# Mutations in an antibody Fv modelled against a MarR-family regulator

The binder covers a patch of helices and loops on a MarR-family DNA-binding transcriptional regulator from Eubacteriales, a surface that mixes charged side chains with leucines. All structures and binding effects here are computed, not measured, and may be mistaken.

Target sequence: MDNVLTTSLYLAFKKVHIHFTALAEEMGLDSAPLSALIKLWQQDGLTITELGEKLFLKASTITSLVDRMERDGLVRRERNHEDRRVVRIYLTEKARELQGKFPNFEQYIAEKTKDKLSKEETELLITLLNKMESAL

Starting Fv, the first running best: VH: QVQLQQSGTELMRPGASVKISCKAFGYIFTYSGFNWMKQRPGQGLDWIGYINSDGRSKTNNRKFKGKATLTVDRSSSTAYMELSSLTSEDSAVYYCAREKGLQWFLAYWGQGTLVTVSA VL: DIVLTQSPTYLAVSLGQRATISCRASESLSEMFGNYLHWYQQKPGQPPKLLIYRASKLASGIPARFSGSGSRTDFTLTINPVETDDVATYYCQQDFGLTFTFGSGTKLEIK

The predicted pose of the binder on its target:
Amino acid sequence: MDNVLTTSLYLAFKKVHIHFTALAEEMGLDSAPLSALIKLWQQDGLTITELGEKLFLKASTITSLVDRMERDGLVRRERNHEDRRVVRIYLTEKARELQGKFPNFEQYIAEKTKDKLSKEETELLITLLNKMESAL
Amino acid sequence: QVQLQQSGTELMRPGASVKISCKAFGYIFTYSGFNWMKQRPGQGLDWIGYINSDGRSKTNNRKFKGKATLTVDRSSSTAYMELSSLTSEDSAVYYCAREKGLQWFLAYWGQGTLVTVSA
Amino acid sequence: DIVLTQSPTYLAVSLGQRATISCRASESLSEMFGNYLHWYQQKPGQPPKLLIYRASKLASGIPARFSGSGSRTDFTLTINPVETDDVATYYCQQDFGLTFTFGSGTKLEIK
């Protein structure tokens, strides 16, 4: 395999995602709602548009995801009284209880990679990925 | 371990209504609801709708609006689907199914209920 | 609604050979979190049985000769080697959209 930047990035992401999906299944969740929960645990009351942007999901997809999460009792919608187009997404108590069961995924991945990546290499990798993101 | 048992075959006339049941047995997650599917003879599957285990949240396929009414009895862990104004187009096997926890795939299926509508 | 197109409608395969069934979606089922395409087996007189979930994950109790692959709009179910117990109709299903939809089915027969 050629040492092409985009291929290496894809493969690393793919492997990290496999671990994330396994975590979701261990919690009894699909990975899509877990990803949304992580964003809402950081900032509850995101608009549906803001949540979709943070997850890189198109409008129809974020609407479907929120519909399913609401059906499952993980979130509730509130429409803005003054602008009915603004819909904010709030965690339920069930979703707050799940937060307590969510392990530190960043620490988990760091432990998995510590024998292959030094602290210095990890810090450099983060810096380079941020530069790449800023240029795109 | 998880089982879904549906009510028996229904032989119906046009214009009548029929109510079929799906009872859940075994270990199940409290929040998982019931999905319903229609399968006509020799045909594929159509999703009818979903109702959560407490009956408060429902989602229906627009295709079945006014045809199917979903309810649940929490005390008996039983879901119901009522089909109204029956026609020959409603002759099918109807399945209930549930997700595994809150994971989005239909892991548990009932045995099916045959509804036959004949003039 | 998301339309799922299966091919072929009928598939005849010799025992011990490979069977390949295709499912194509009218829009992507793959956002950043995975593939929301599932495969079911249905034998005559029986309910559907889950084989593969999330495009490629083997359901509990399903033999490893079943596998799934694909992403976005193009998905494949592979049975290798085909056994007599595999005579059935196979359906793909998506639950990414607002309405769950199924493919039209592929009937597998032994030559």

Numbering is sequential along each chain, rather than by an antibody scheme. Binder residues are labelled heavy-chain or light-chain, and unlabelled residues belong to the target.

## Round 1: heavy-chain leucine 102 to aspartate; light-chain phenylalanine 33 to tryptophan

Heavy-chain Leu102, in CDR-H3, packs against Leu29, Asp72 and Leu74 and shares a backbone hydrogen bond with Gly28. Light-chain Phe33, in CDR-L1, rests on His17 and Ala32, with a backbone hydrogen bond to Ser31.

The pair is predicted to be very harmful and is dropped. No reliable complex emerges, perhaps because aspartate puts a charge between leucines and beside Asp72.

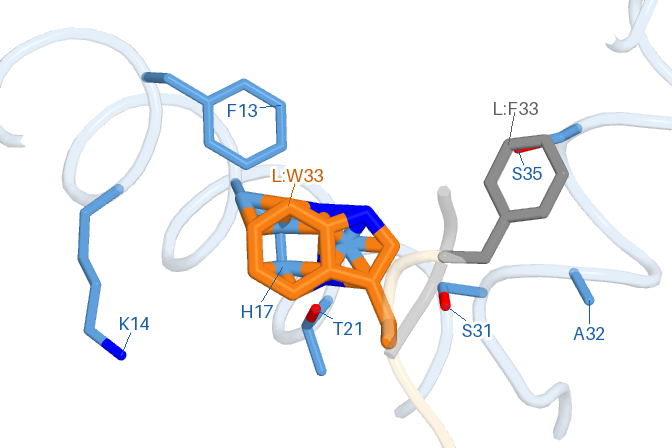
Light-chain phenylalanine 33 to tryptophan near His17, Ser31 and Ala32, with the old side chain gray, the new one orange and target residues blue. Here and below, any dashes link polar atoms that lie close in one sampled model; the discussion ignores those that don't recur across predictions.

## Round 2: heavy-chain tyrosine 50 to phenylalanine; light-chain phenylalanine 96 to histidine

Heavy-chain Tyr50, in CDR-H2, lies against Arg71, while light-chain Phe96, in CDR-L3, grazes Thr61 and Ser64.

These mutations are predicted to be helpful and enter the running best. Heavy-chain Phe50 still meets Arg71, suggesting the hydroxyl is dispensable, and light-chain His96 makes no lasting contact. The contacts do not explain the gain.

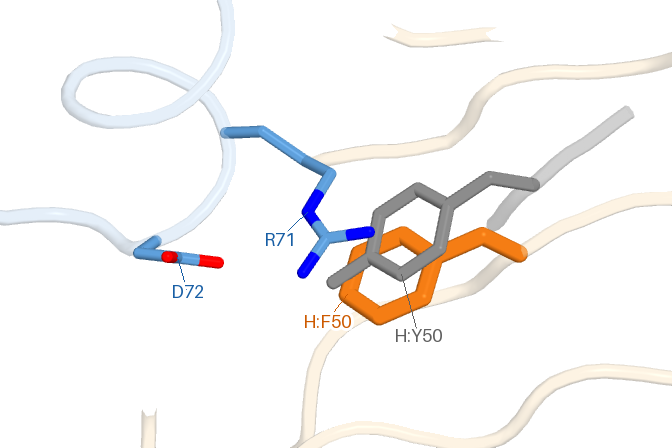
Heavy-chain tyrosine 50 to phenylalanine, with Arg71 and Asp72.

## Round 3: heavy-chain phenylalanine 50 to leucine; light-chain glycine 97 to leucine and leucine 98 to phenylalanine

Heavy-chain Phe50 packs on Arg71. Light-chain Gly97 skims Ser64 and Arg68, and light-chain Leu98 sits against Asp67, Arg68 and Arg71.

The prediction is strongly harmful, so the running best stands. The binder's placement becomes uncertain; losing a ring beside Arg71 or crowding CDR-L3 could be responsible.

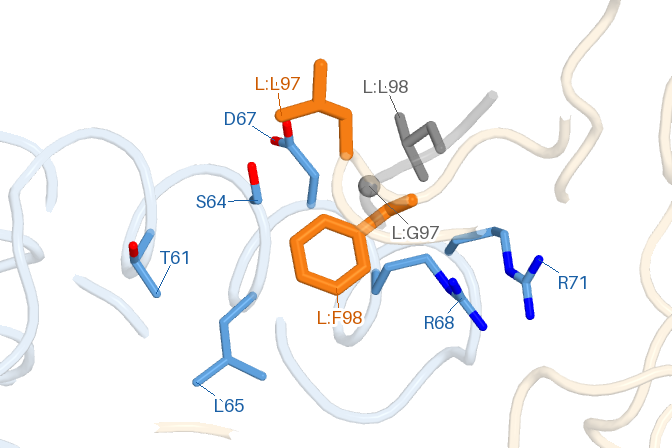
Light-chain glycine 97 to leucine and leucine 98 to phenylalanine, overlaid on the earlier pose near Ser64, Arg68 and Arg71.

## Round 4: heavy-chain tyrosine 31 to histidine and glutamate 99 to methionine; light-chain tyrosine 53 to methionine

Heavy-chain Tyr31, in CDR-H1, leans on Lys94. Heavy-chain Glu99 forms salt bridges with Arg68 and Arg71, despite nearby Asp72. Light-chain Tyr53, a framework residue, brushes Glu25.

Predicted to be very harmful, the set is discarded. It has no dependable pose, possibly because neutral methionine cannot pair with the arginines.

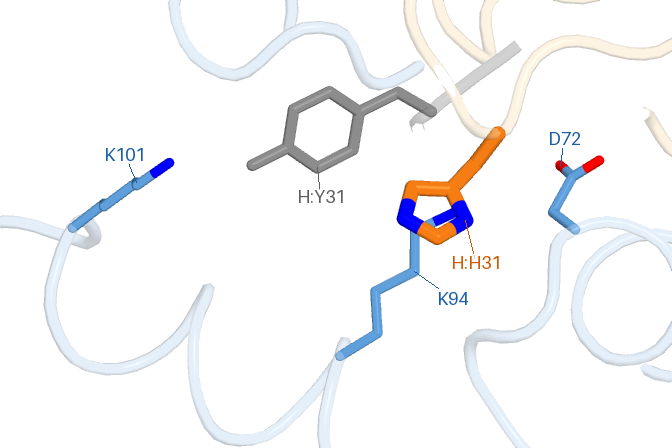
Heavy-chain tyrosine 31 to histidine, with Asp72, Lys94 and Lys101.

## Round 5: light-chain tyrosine 36 to aspartate, aspartate 95 to threonine and phenylalanine 100 to tryptophan

Light-chain Tyr36 lightly touches Asp30 and Ala32, light-chain Asp95 has a backbone hydrogen bond to Arg68, and light-chain Phe100 grazes Arg68 and Arg71.

The combination is predicted to be helpful and becomes the running best. Light-chain Asp36 and Thr95 hold no stable contacts, but light-chain Trp100 packs on Arg71. Heavy-chain Ser57, Leu102 and Trp104 gain contacts with Arg71, Arg68 and Asp72, respectively. The larger ring may suit arginine's flat guanidinium group, though no mutation is isolated.

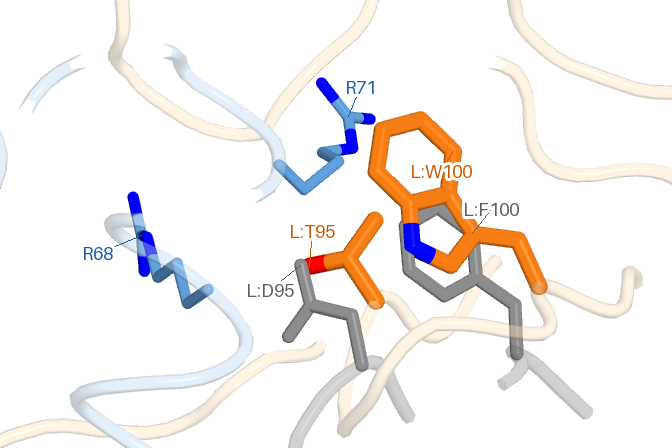
Light-chain phenylalanine 100 to tryptophan and aspartate 95 to threonine, with Arg68 and Arg71.

## Round 6: heavy-chain leucine 102 to phenylalanine; light-chain phenylalanine 33 to methionine and tyrosine 53 to tryptophan

Heavy-chain Leu102 sits against Leu29, Asp72 and Leu74, with backbone bonds to Gly28 and Arg68. Light-chain Phe33 touches His17, and light-chain Tyr53 hydrogen-bonds to Glu25.

A very harmful effect is predicted, and none is kept. The complex is not modelled reliably. All three replacements are largely nonpolar, so shape may matter as well as hydrophobicity.

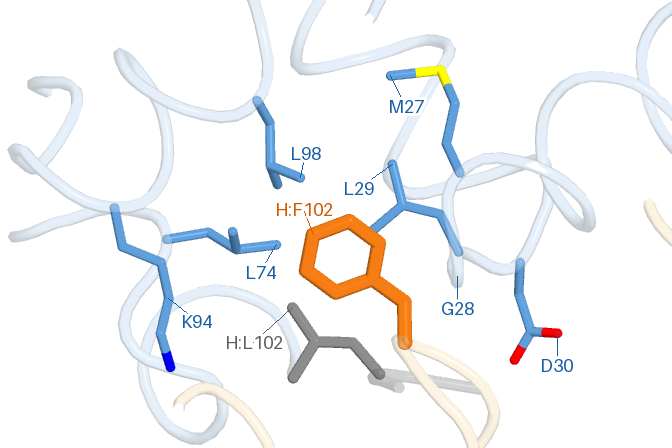
Heavy-chain leucine 102 to phenylalanine, overlaid on the earlier pose near Gly28, Leu29 and Leu74.

## Round 7: heavy-chain tyrosine 31 to phenylalanine and asparagine 52 to glycine

Heavy-chain Tyr31 packs on Lys94 and hydrogen-bonds to Glu97. Heavy-chain Asn52 just reaches Arg71, Asp72 and Lys94.

This pair is predicted to be highly harmful and is set aside. No clear pose results. Removing the hydroxyl may cost the Glu97 bond, or glycine may loosen CDR-H2.

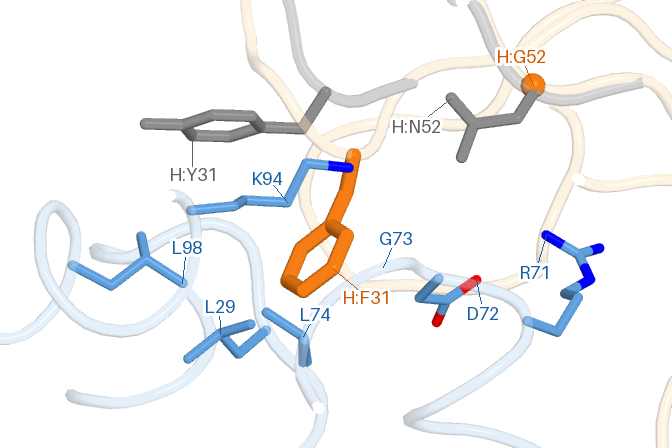
Heavy-chain tyrosine 31 to phenylalanine and asparagine 52 to glycine, overlaid on the earlier pose near Arg71, Asp72 and Lys94.

## Round 8: heavy-chain tyrosine 31 to glutamine, phenylalanine 50 to aspartate and leucine 102 to proline

Heavy-chain Tyr31 contacts Lys94 and Glu97, heavy-chain Phe50 meets Arg71, and heavy-chain Leu102 lies by Leu29 and Leu74 while bonding to Gly28.

The running best stays, as the trio is predicted to be very harmful. Docking is uncertain. Two rings are lost, and proline, lacking an amide hydrogen, may disrupt CDR-H3's backbone bonding.

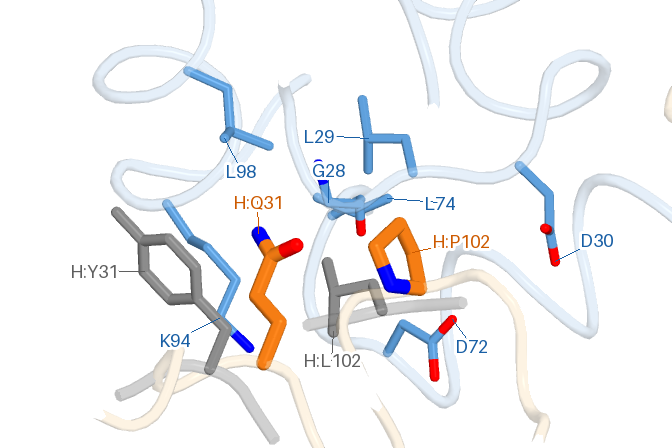
Heavy-chain leucine 102 to proline and tyrosine 31 to glutamine, overlaid on the earlier pose near Gly28, Leu29 and Lys94.

## Round 9: heavy-chain leucine 102 to serine; light-chain phenylalanine 33 to glutamine

Heavy-chain Leu102 packs on Leu29, Asp72 and Leu74, and light-chain Phe33 on His17.

Together the mutations are predicted to be severely harmful and are dropped. No trustworthy pose remains, plausibly because polar side chains give up nonpolar packing at both sites.

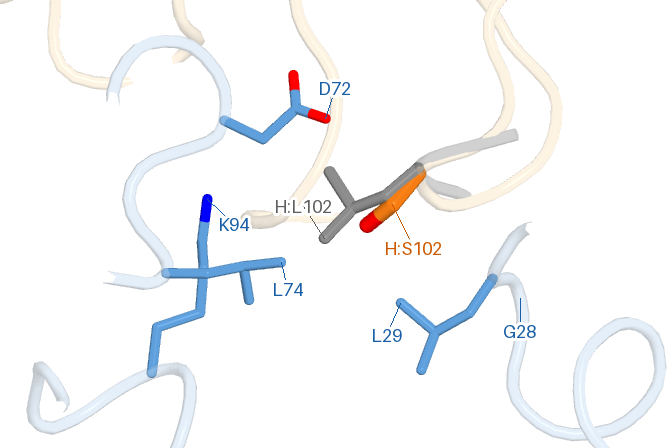
Heavy-chain leucine 102 to serine, overlaid on the earlier pose near Leu29, Asp72 and Leu74.

## Round 10: heavy-chain phenylalanine 50 to leucine; light-chain phenylalanine 33 to histidine and tyrosine 53 to aspartate

Heavy-chain Phe50 rests on Arg71 and light-chain Phe33 on His17, while light-chain Tyr53 hydrogen-bonds to Glu25.

The predicted effect is very harmful, leaving the running best unchanged. The binder finds no settled position. Aspartate could repel Glu25, and leucine offers Arg71 no aromatic face.

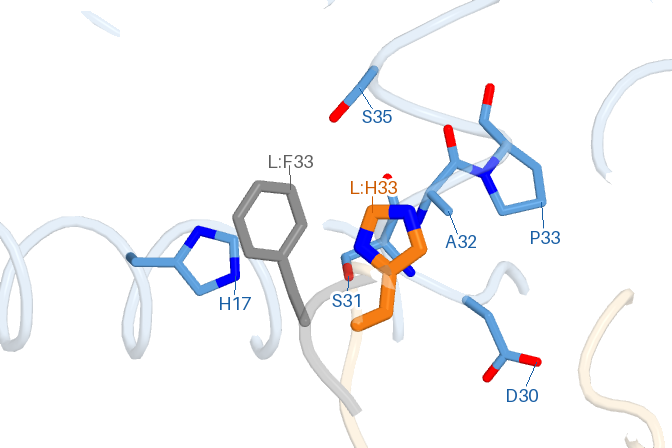
Light-chain phenylalanine 33 to histidine, overlaid on the earlier pose near His17, Ser31 and Ala32.

## Round 11: heavy-chain serine 57 to tyrosine; light-chain histidine 96 to phenylalanine

Heavy-chain Ser57, in CDR-H2, hydrogen-bonds to the Arg71 backbone. Light-chain His96 has no persistent partner.

The pair is predicted to be helpful and is carried forward. Heavy-chain Tyr57 packs on Arg71, and the restored light-chain Phe96 on Ser64. This packing may outweigh the lost serine bond and two other losses, heavy-chain Tyr31 with Glu97 and light-chain Trp100 with Arg71.

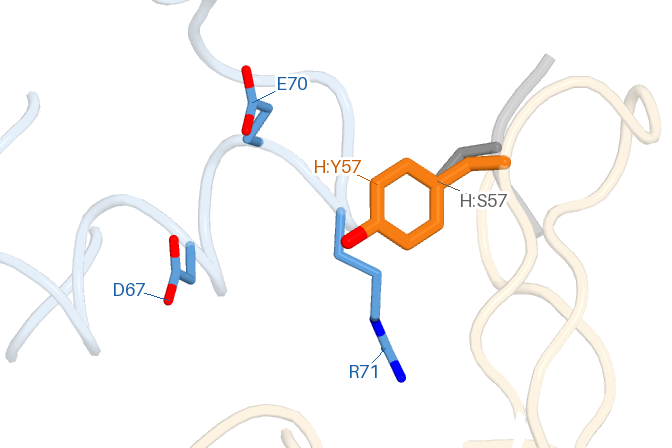
Heavy-chain serine 57 to tyrosine, with Asp67, Glu70 and Arg71.

## Round 12: heavy-chain tyrosine 31 to tryptophan; light-chain arginine 54 to tyrosine

Heavy-chain Tyr31 lies against Lys94. Light-chain Arg54, in CDR-L2, forms salt bridges with Glu25 and Asp30.

Both are discarded, being predicted to be very harmful together. No credible complex is obtained, perhaps because two acidic target residues lose their positive partner.

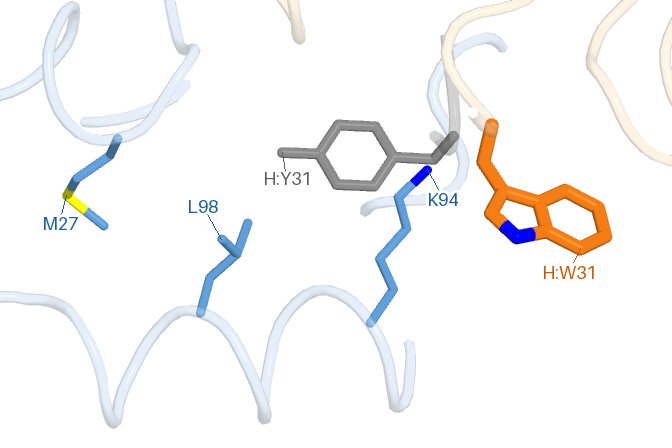
Heavy-chain tyrosine 31 to tryptophan, overlaid on the earlier pose near Met27, Lys94 and Leu98.

## Round 13: heavy-chain glutamine 103 to leucine; light-chain methionine 32 to phenylalanine

Heavy-chain Gln103 packs along Glu25, Gly28, Leu29 and Asp30, sharing a backbone hydrogen bond with Gly28. Light-chain Met32 touches Ala32, Ser64 and Leu65.

The change is predicted to be harmful and is not kept. Heavy-chain Leu103 retains the packing but loses the bond, and heavy-chain Trp104 loses its backbone bond to Asp30. Light-chain Phe32 keeps Ala32 but shifts to Leu57 and Thr61. New contacts elsewhere, including a salt bridge from light-chain Lys57 to Glu25, apparently do not compensate.

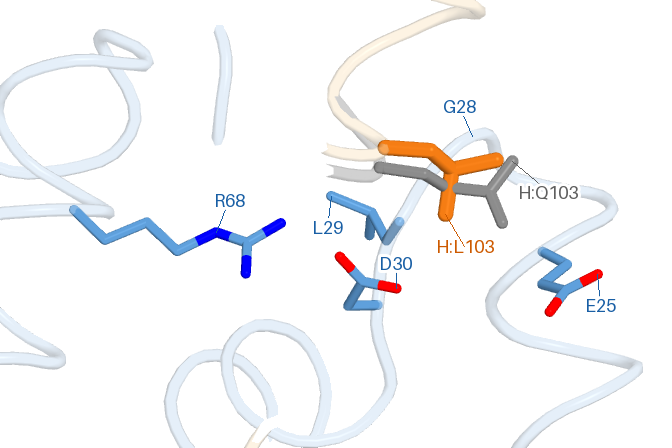
Heavy-chain glutamine 103 to leucine, with Glu25, Gly28, Leu29 and Asp30.

## Round 14: heavy-chain phenylalanine 50 to isoleucine; light-chain phenylalanine 96 to tryptophan

Heavy-chain Phe50 contacts Arg71, and light-chain Phe96 contacts Ser64.

The outcome is predicted to be strongly harmful, and the running best holds. The pose is unresolved. Like leucine and aspartate, isoleucine removes a ring from beside Arg71, though the bulkier tryptophan may share the blame.

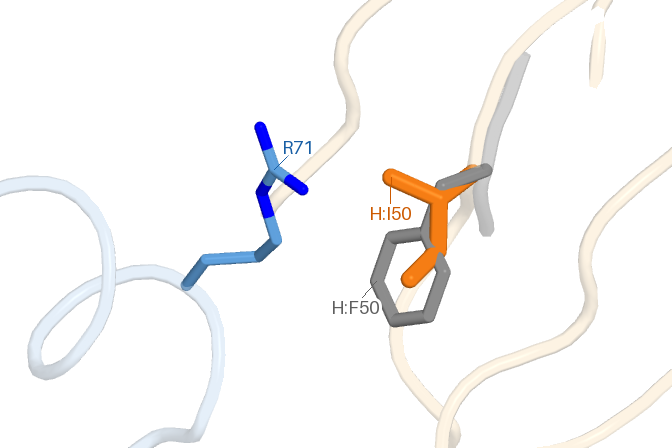
Heavy-chain phenylalanine 50 to isoleucine, with Arg71.

## Round 15: heavy-chain tyrosine 31 to asparagine and leucine 102 to phenylalanine; light-chain glutamate 31 to tyrosine

Heavy-chain Tyr31 packs on Lys94, and heavy-chain Leu102 on Leu29, Asp72 and Leu74, with backbone bonds to Gly28 and Arg68. Light-chain Glu31 forms a salt bridge with Lys58 and touches Thr61.

These mutations are predicted to be very harmful and are dropped. Heavy-chain Asn31 scarcely reaches Lys94, while heavy-chain Phe102 gains Lys94 but loses Leu74 and Arg68. Light-chain Tyr31 packs on Ala32, Thr61, Ser64 and Leu65 and bonds to the Leu65 backbone, but gives up the salt bridge. The new contacts seem a poor exchange.

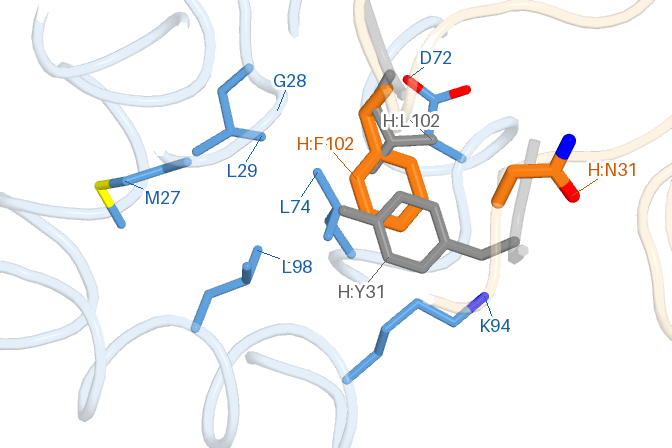
Heavy-chain leucine 102 to phenylalanine and tyrosine 31 to asparagine, with Leu29, Leu74 and Lys94.

## The resulting design and what the target favors

The overall best comes from round 11, with a confidently modelled interface and much better predicted binding than the start. It carries heavy-chain Phe50 and Tyr57 and light-chain Asp36, Thr95 and Trp100.

Final Fv: VH: QVQLQQSGTELMRPGASVKISCKAFGYIFTYSGFNWMKQRPGQGLDWIGFINSDGRYKTNNRKFKGKATLTVDRSSSTAYMELSSLTSEDSAVYYCAREKGLQWFLAYWGQGTLVTVSA VL: DIVLTQSPTYLAVSLGQRATISCRASESLSEMFGNDLHWYQQKPGQPPKLLIYRASKLASGIPARFSGSGSRTDFTLTINPVETDDVATYYCQQTFGLTWTFGSGTKLEIK

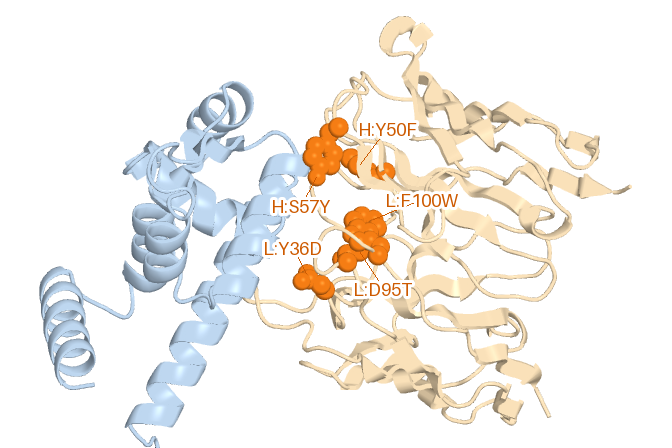
The final complex, with the target pale blue, the binder pale orange and side chains that differ from the start as orange spheres.

Because mutations come in groups, every single-position preference is an inference. The predictions favor aromatic rings against Arg71, at heavy-chain positions 50 and 57, with heavy-chain Glu99 supplying the opposite charge. They favor a CDR-H3 in which heavy-chain Leu102 fits against Leu29 and Leu74, while heavy-chain Gln103 and Trp104 hydrogen-bond to Gly28, Asp30 and Asp72.

Around this core, the favored design keeps heavy-chain Tyr31 on Lys94, light-chain Phe33 by His17 and light-chain Tyr53 at Glu25. Complementary charges complete it: light-chain Arg54 with Glu25 and Asp30, and light-chain Glu31 with Lys58.

The predictions argue against removing these salt bridges, placing a non-aromatic residue at heavy-chain position 50, or replacing heavy-chain Tyr31, heavy-chain Leu102 or light-chain Phe33, even with similar side chains. Positions making only faint or backbone contacts appear to leave more room for change, though not uniformly.